# Reading an arginine-rich patch on Mini-ribonuclease 3

The target is Mini-ribonuclease 3 from Bacillota, and the patch in front of us is crowded with positive charge. Arg11, Arg13, Arg79 and Arg80 all sit here, with greasy Leu14 and Val76 among them and one acid, Glu73. A binder has to answer the arginines without pushing its own acids against Glu73, and still fill the greasy spots.

The binder is a nanobody, numbered sequentially along the chain. Nothing here has been measured in a lab: the structures are modelled, and each effect is called from how a structure prediction model rates the interface.

Target sequence: MFNNLNNFPSRPRLLSPSSLAYIGDSVFEVFIRTFLLEKGGKPNRLHQEAIKYVNATAQANLLEELRPELTKEEAVIVRRGRNTKTNSPSNVDQATYQYSTAFEALIGYLYLAGEEERLLELFAKIKELLHADRD

Starting nanobody: EVKLVESGGGLVQPGGSLRLSCAASGSLEGFDLVGWYRQTPGKQRDLVADILSSGEPAYGDSVKGRFTISRDNTKNTVYLQMNSLKPEDTAVYYCYGDHEDDKEYWGQGTQVTVSS

In silico complex, binder last:
């Protein structure tokens, strides 16, 4: 991945939840877009399909499905994200927004920490959950 | 009852050492992470160091190599050994814990002053 370019922060656990989520948003978006392209979607529909999976409610639901599988370290990251005091967008309630931030912070943390195998384990689980929802 | 209580602060000369203790009143077992923040007047609290229940530590850049955090589960206490102290380390040091009950716990703070 990009960590061999020396662009990664040395201590991702010390980053704020918002900073972790900033990265996690992009990482998860790439995963969703590759997931949708692999299934053969048309370009004009891909943007609308991606929104269904990357919105705050969808991310909050995924986090709840993943909670039993989280390590203690991952749980720390998630709790920090859930406890972040930020203003939610007007169309999203505060609790859902905090959960979506926690989800993105988890993804961002694993990516920045170089936990590639662990991140792929979670993405495989997410892929299974996304297939079940569509079927 | 879940409480964190700091001790060990004080006045020390530059280059000196202090050891801070953070004792959990019940058990350290429920804390997934315990650590130390410090605050100077008019500034936000800065993370100094933390330690996971696994024993894995992390340090802020300004203290790495000088401070050591450790966890003694038999005494329900987390220690911060501070060596090679500098005047810029002067602050109120707060123990902080991230507990599995989804609550954050903070100690009362202990003053560390590094001055000639």
């Amino acid at each position: 991945m990009f960590n061999n370019l020396n662009n990664f922060p040395s201590r991702p656990r010390l980053l704020s939840p918002s900073s972790l989520a900033y990265i996690g948003d992009s990482v998860f978006e790439v995963f969703i877009r590759t997931f949708l392209l692999e299934k053969g979607g048309k370009p004009n529909r891909l943007h609308q399909e991606a929104i269904k999976y990357v919105n705050a409610t969808a991310q909050a639901n995924l986090l709840e499905e993943l909670r039993p599988e989280l390590t203690k370290e991952e749980a720390v990251i998630v709790r920090r994200g859930r406890n972040t005091k930020t203003n939610s967008p007007s169309n999203v309630d505060q609790a859902t927004y905090q959960y979506s931030t926690a989800f993105e912070a988890l993804i961002g943390y694993l990516y920045l920490a170089g936990e590639e195998e662990r991140l792929l384990e979670l993405f495989a689980k997410i892929k299974e959950l996304l297939h079940a929802d569509r079927d | 009852e879940v409480k964190l209580v700091e001790s060990g602060g004080g006045l020390v000369q530059p280059g000196g050492s202090l050891r801070l203790s953070c004792a959990a009143s019940g058990s350290l077992e429920g804390f997934d992470l315990v650590g130390w923040y410090r605050q100077t007047p008019g500034k936000q609290r800065d993370l100094v160091a933390d330690i996971l229940s696994s024993g894995e530590p992390a340090y802020g850049d300004s203290v790495k190599g000088r401070f050591t955090i450790s966890r003694d589960n038999t005494k329900n206490t987390v220690y911060l050994q501070m060596n090679s102290l500098k005047p810029e380390d002067t602050a109120v040091y707060y123990c902080y814990g991230d507990h599995e009950d989804d609550k954050e716990y903070w100690g009362q703070g202990t003053q560390v002053t590094v001055s000639s």

In the starting model, the binder's Asp32, Asp50, Asp61, Asp98 and Asp102 form salt bridges with target arginines. Its Leu33 touches Val76, Leu47 covers Leu14, and Leu52 lies against Arg13 and Glu73. Each heading names a substitution, so try a guess before reading on.

## E56D

The first round shortens an acid in CDR2, and E56D is a better predicted binder. Glu56 makes a backbone hydrogen bond to the target's Arg13, but its side chain sits near Glu73, acid beside acid. Asp56 keeps the backbone bond and adds a salt bridge with Arg13. The shorter side chain probably fits this spot better. E56D joins the working design.

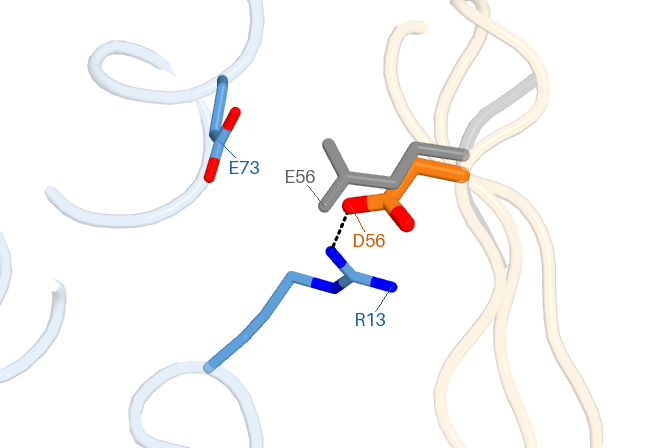
Close-up of E56D, with the old side chain in gray, the new one in orange, and target residues Arg13 and Glu73 in blue. Throughout, dashed lines are the polar contacts of just the one model drawn; a bond that most other predictions lack is treated as absent in the text.

## D32E/L33I

Two neighbours in CDR1 change together, and the pair is predicted to bind far more weakly. In the working design, Asp32 touches Lys72 and pairs with Arg79, while Leu33 rests on Val76. The model no longer places either new side chain with confidence. Both substitutions keep the chemical character and alter only length or shape, so fit is the likely issue, but this round cannot say which one matters. The working design stands.

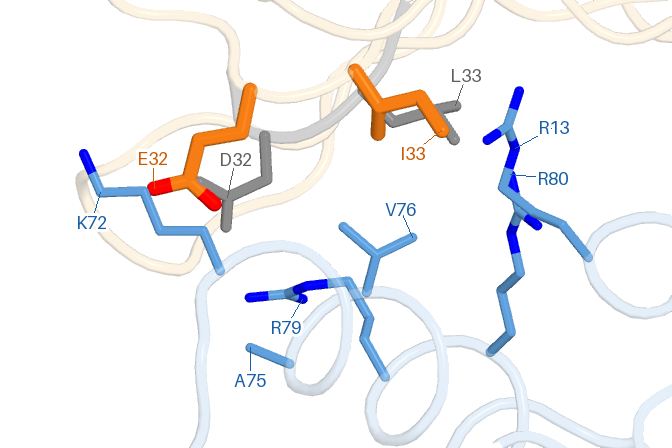
Close-up of D32E/L33I, with target residues Arg13, Lys72, Ala75, Val76, Arg79 and Arg80.

## D98G

In CDR3, D98G is predicted to destabilize the complex badly. Asp98 touches Val76 and Arg79 and forms a salt bridge with Arg79. Glycine has no side chain to do either job, which plausibly explains the loss, and the predicted placement becomes unreliable. We keep Asp98.

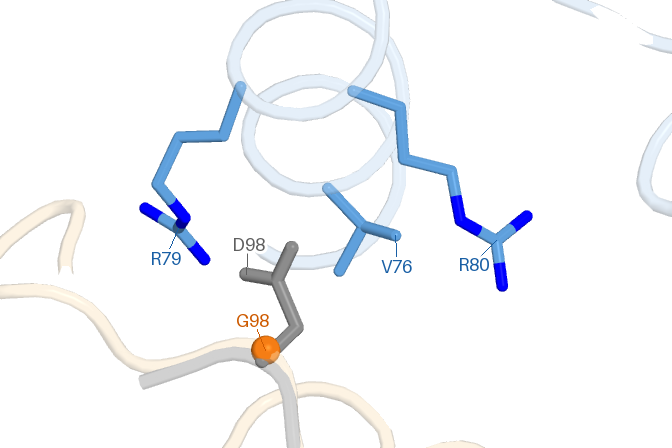
Close-up of D98G, laid onto the earlier design's pose, with target residues Val76, Arg79 and Arg80.

## P57V

Back in CDR2, P57V is a far poorer predicted binder. Yet Pro57 makes only slight contact with Arg13, so there is little to lose on paper. The valine model has no trustworthy placement, and the contacts do not explain so large a drop. The proline stays.

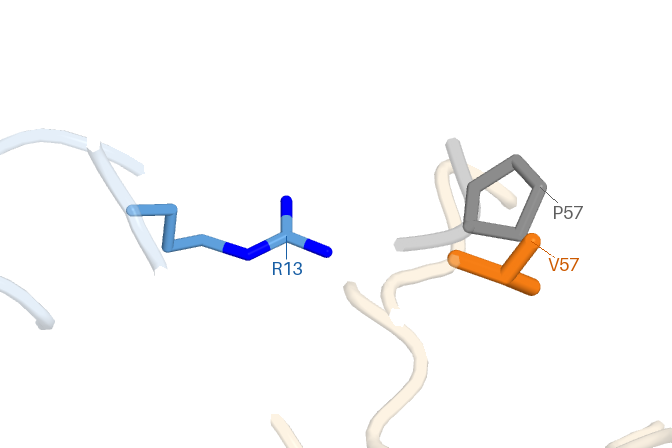
Close-up of P57V, with target residue Arg13.

## E29Q

E29Q, in CDR1, leaves predicted binding about where it was. Glu29 only grazes Lys72, and Gln29 holds no steady contact with the target. An acid this loosely engaged probably contributes little, so removing its charge costs little. The working design does not change.

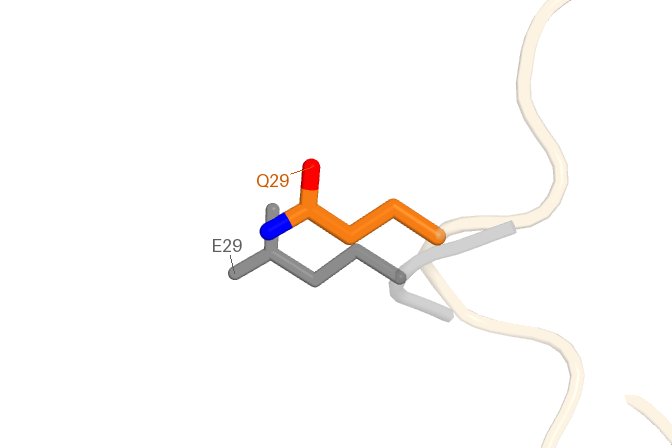
Close-up of E29Q, with no target residue near enough to be drawn.

## L33I

Now the CDR1 leucine changes alone, and L33I is a poorer predicted binder. Ile33 still touches Val76, just as Leu33 does. What disappears lies elsewhere: Asp98's contact with Val76, His99's backbone hydrogen bond to Arg79, and Glu104's hydrogen bond to Asn83. Leucine and isoleucine are equally greasy, so the branched shape is the likelier problem. Leu33 remains.

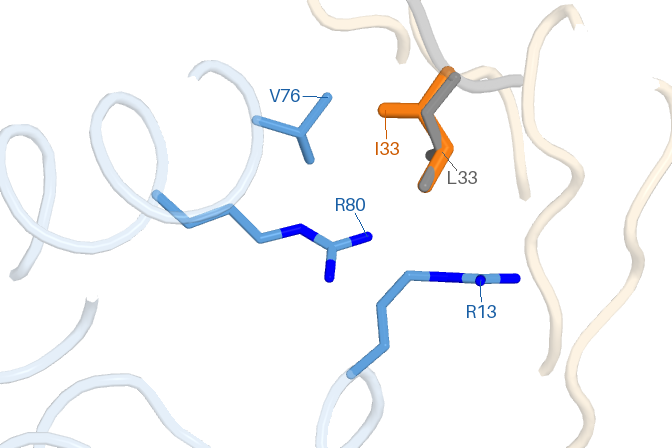
Close-up of L33I, with target residues Arg13, Val76 and Arg80.

## L33A

At the same position, L33A is predicted to bind far more tightly. Ala33 still reaches Val76, so the greasy contact survives in smaller form. Around it, Asp98 moves its salt bridge from Arg79 to Arg80, and Ala58 gains contact with Arg11. A smaller side chain may relieve crowding and let the neighbouring loops settle. L33A is carried forward alongside E56D.

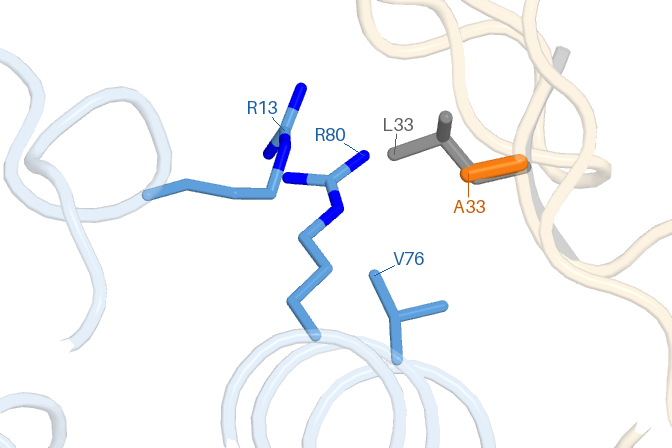
Close-up of L33A, with target residues Arg13, Val76 and Arg80.

## P57V again

With Ala33 in place, P57V returns, and this time it neither helps nor hurts the predicted complex. Pro57 now makes a backbone hydrogen bond to Arg11, and Val57 makes the same one. Asp56 loses its backbone bond to Arg13, with no visible penalty. Since the bond at 57 comes from the backbone, the side chain may matter little here. The working design keeps proline.

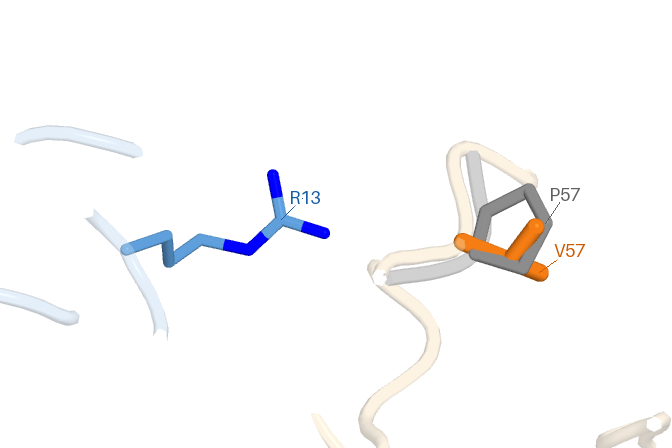
Close-up of P57V in the newer design, with target residue Arg13.

## A58V

One step along CDR2, A58V is predicted to destabilize the complex. Ala58 touches Arg11 and Leu14; Val58 touches both and Arg13 as well. Even so, Asp56 loses a salt bridge with Arg11, and Glu104 loses its hydrogen bond to Asn83. The extra bulk probably disturbs its surroundings more than its added contact repays. Alanine stays.

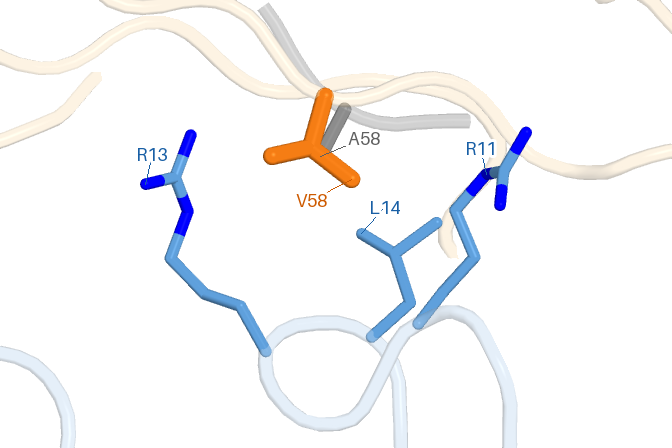
Close-up of A58V, with target residues Arg11, Arg13 and Leu14.

## D98T

D98T gives a predicted binder on a par with the working design. Asp98 touches Val76 and Arg80 and pairs with Arg80. Thr98 gives up the charge but hydrogen-bonds to Arg80, still touches Val76, and reaches Arg79. A small polar side chain can apparently stand in for the acid here. Asp98 is retained all the same.

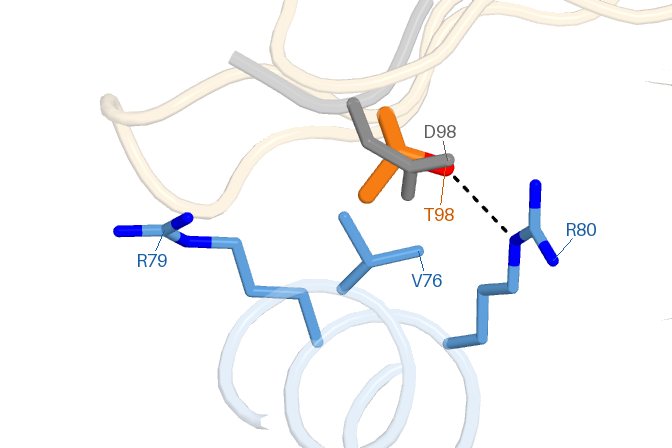
Close-up of D98T, with target residues Val76, Arg79 and Arg80.

## P57Q

P57Q also makes no real difference to predicted binding. Gln57 keeps the backbone hydrogen bond to Arg11 that Pro57 makes, and Asp102 picks up a backbone bond to Arg82. A polar side chain at 57 seems as acceptable as a greasy one, again perhaps because the backbone does the work. Nothing is carried forward.

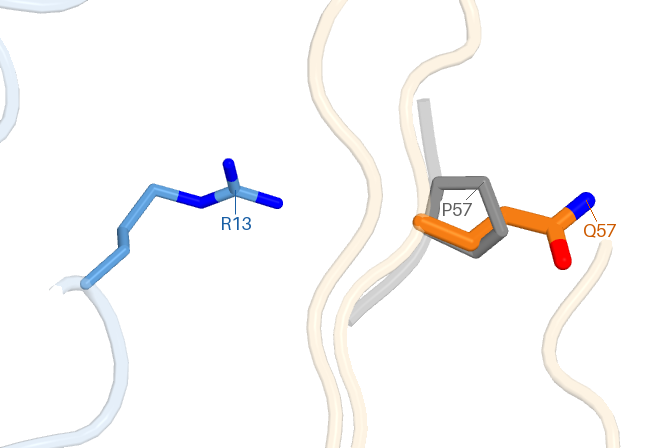
Close-up of P57Q, with target residue Arg13.

## L52E/A58V

This round puts an acid at 52 in CDR2 and repeats A58V beside it; the pair is predicted to bind far more weakly. Leu52 lies against Arg13 and Glu73, and Ala58 against Arg11 and Leu14. Neither replacement is placed reliably. A58V alone costs less than this in the same working design, so adding L52E appears to deepen the harm. A new acid beside Glu73 would invite repulsion. Both original residues stay.

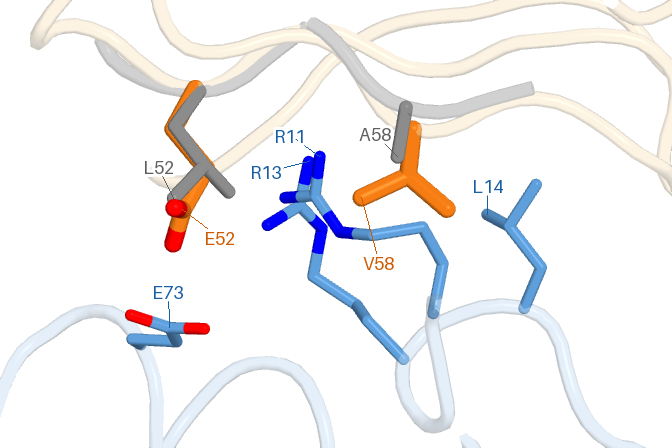
Close-up of L52E/A58V, laid onto the earlier design's pose, with target residues Arg11, Arg13, Leu14 and Glu73.

## D98E

Keeping the charge but lengthening the side chain, D98E is a poorer predicted binder. Glu98 still touches Val76 and still pairs with Arg80, though it packs less closely against that arginine, and Ala58 loses Arg11. With the charge unchanged, the added length is the likely trouble. Asp98 holds its place.

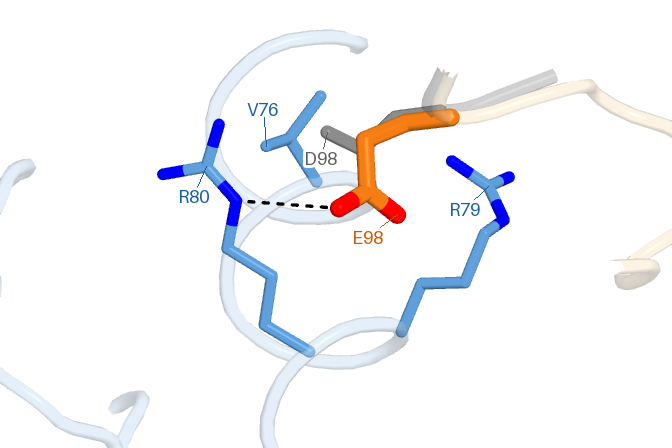
Close-up of D98E, with target residues Val76, Arg79 and Arg80.

## D102N

Further along CDR3, D102N leaves the prediction essentially level. Asp102 forms salt bridges with Arg67, Arg79 and Arg82, while Asn102 only brushes the last two. Losing three charge pairs at no predicted cost suggests that those pairs add little here. The working design keeps the aspartate.

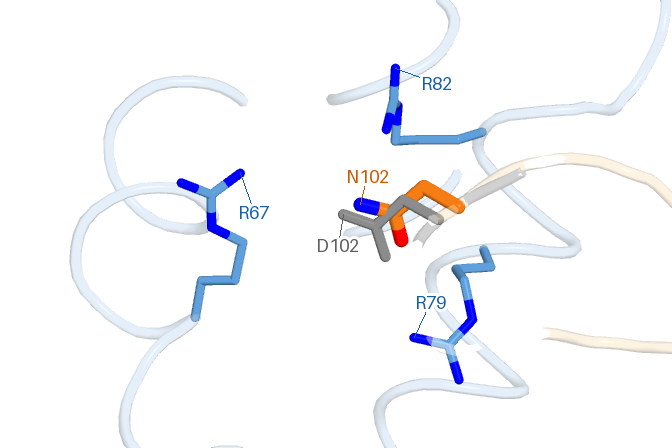
Close-up of D102N, with target residues Arg67, Arg79 and Arg82.

## Y96E/D98G

Two CDR3 substitutions arrive together, and the pair is predicted to stabilize the complex. Tyr96 makes only light contact with Arg80 and Asn83; Glu96 forms a salt bridge with Arg79. Gly98 gives up the Arg80 salt bridge and just skims Arg79. Glu104 now also pairs with Arg79, and Asp32 shifts from Lys72 to Val76. Perhaps the acid at 96 makes up for the one lost at 98, but neither change is tested alone in this design. Both join E56D and L33A.

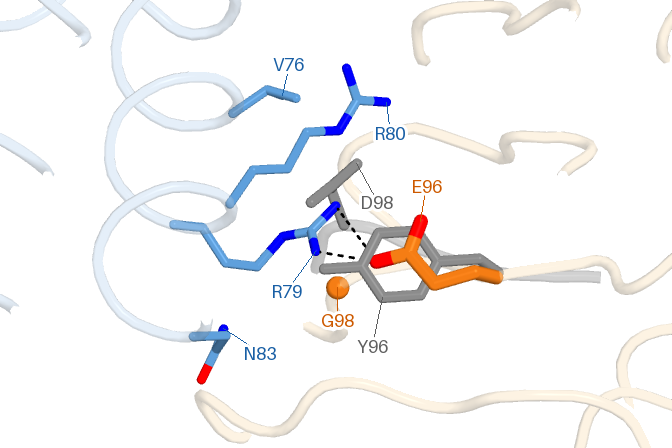
Close-up of Y96E/D98G, with target residues Val76, Arg79, Arg80 and Asn83.

## D56N

D56N is, by prediction, neither a better nor a poorer binder. Asp56 has a backbone hydrogen bond and a salt bridge with Arg13, with Glu73 uncomfortably near. Asn56 keeps only the backbone bond. Asparagine is about the same size as aspartate, which again points to fit over charge at 56. Asp56 stays.

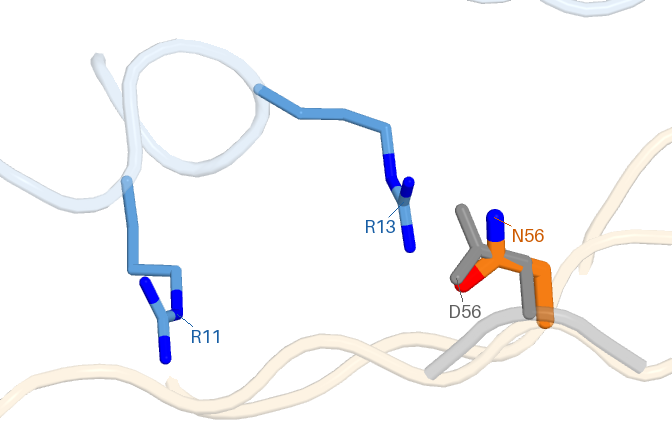
Close-up of D56N, with target residues Arg11 and Arg13.

## P57K

A positive charge goes in among arginines, yet P57K leaves predicted binding roughly unchanged. Pro57 lies at the edge of Arg11 and Arg13, and Lys57 only skirts Arg13. Asp56's backbone bond to Arg13 and Glu104's bond to Asn83 both vanish, so the contacts alone would suggest a loss. Probably the lysine side chain points its charge at nothing important. Proline remains.

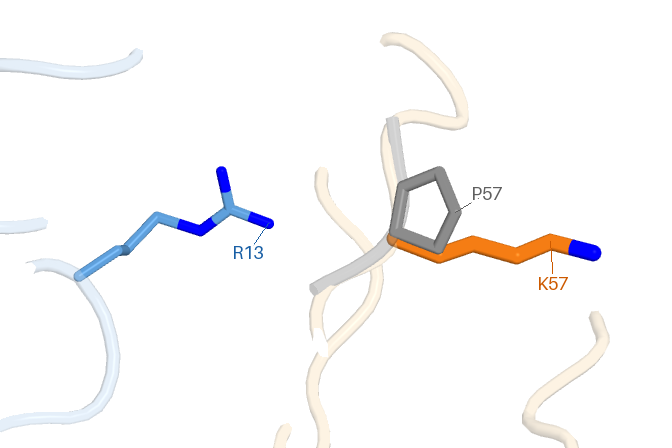
Close-up of P57K, with target residue Arg13.

## Y59F

Y59F, at the end of CDR2, is also a predicted draw. Tyr59 and Phe59 both lie loosely near Arg11 and Leu14. The substitution removes a hydroxyl and keeps the aromatic ring, so that hydroxyl probably does little here. The working design is unchanged.

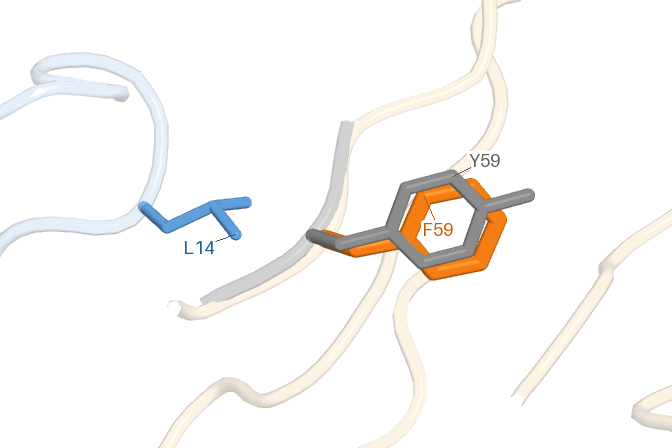
Close-up of Y59F, with target residue Leu14.

## The design that remains

The best design overall carries E56D, L33A, Y96E and D98G, and it is a far better predicted binder than the starting nanobody.

Final nanobody: EVKLVESGGGLVQPGGSLRLSCAASGSLEGFDAVGWYRQTPGKQRDLVADILSSGDPAYGDSVKGRFTISRDNTKNTVYLQMNSLKPEDTAVYYCEGGHEDDKEYWGQGTQVTVSS

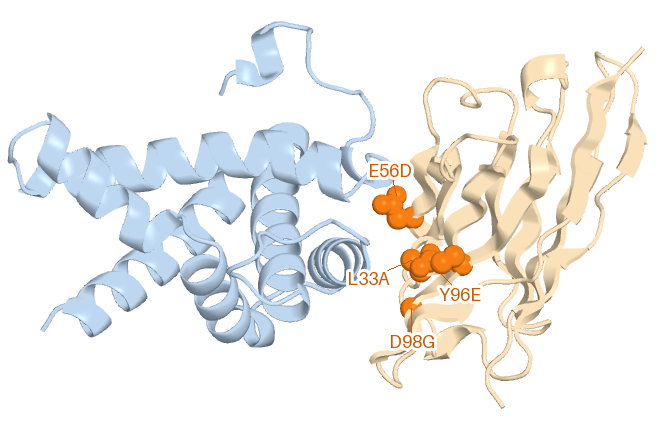
The whole final complex, with the target in pale blue, the binder in pale orange, and the side chains that differ from the start as orange spheres.

## What this target wants from a binder

The predictions favor well-placed acids over sheer numbers of them. In the final model, Asp32, Glu96 and Glu104 gather around Arg79, Asp50 bridges Arg13 and Arg80, and Asp56 meets Arg13. Of these, only 56 is tested alone: aspartate beats glutamate there, and asparagine later does as well, so a short side chain matters more than charge.

Greasy contacts should be modest. Position 33 favors alanine against Val76, with leucine and especially isoleucine poorer. Position 58 favors alanine over valine near Leu14. Leu47 covers Leu14 and is never varied. Leu52 looks worth keeping, though L52E is seen only alongside A58V.

In CDR3, position 98 depends on its setting. Threonine matches aspartate and glutamate is poorer; glycine fails alone in an early design but succeeds later alongside Glu96. Positions 29, 59 and 102 tolerate the one change each receives, and 57 tolerates several once Ala33 is present.

What to avoid, then, is extra bulk at 58, a branched side chain at 33, a longer acid at 98, and probably a new acid facing Glu73.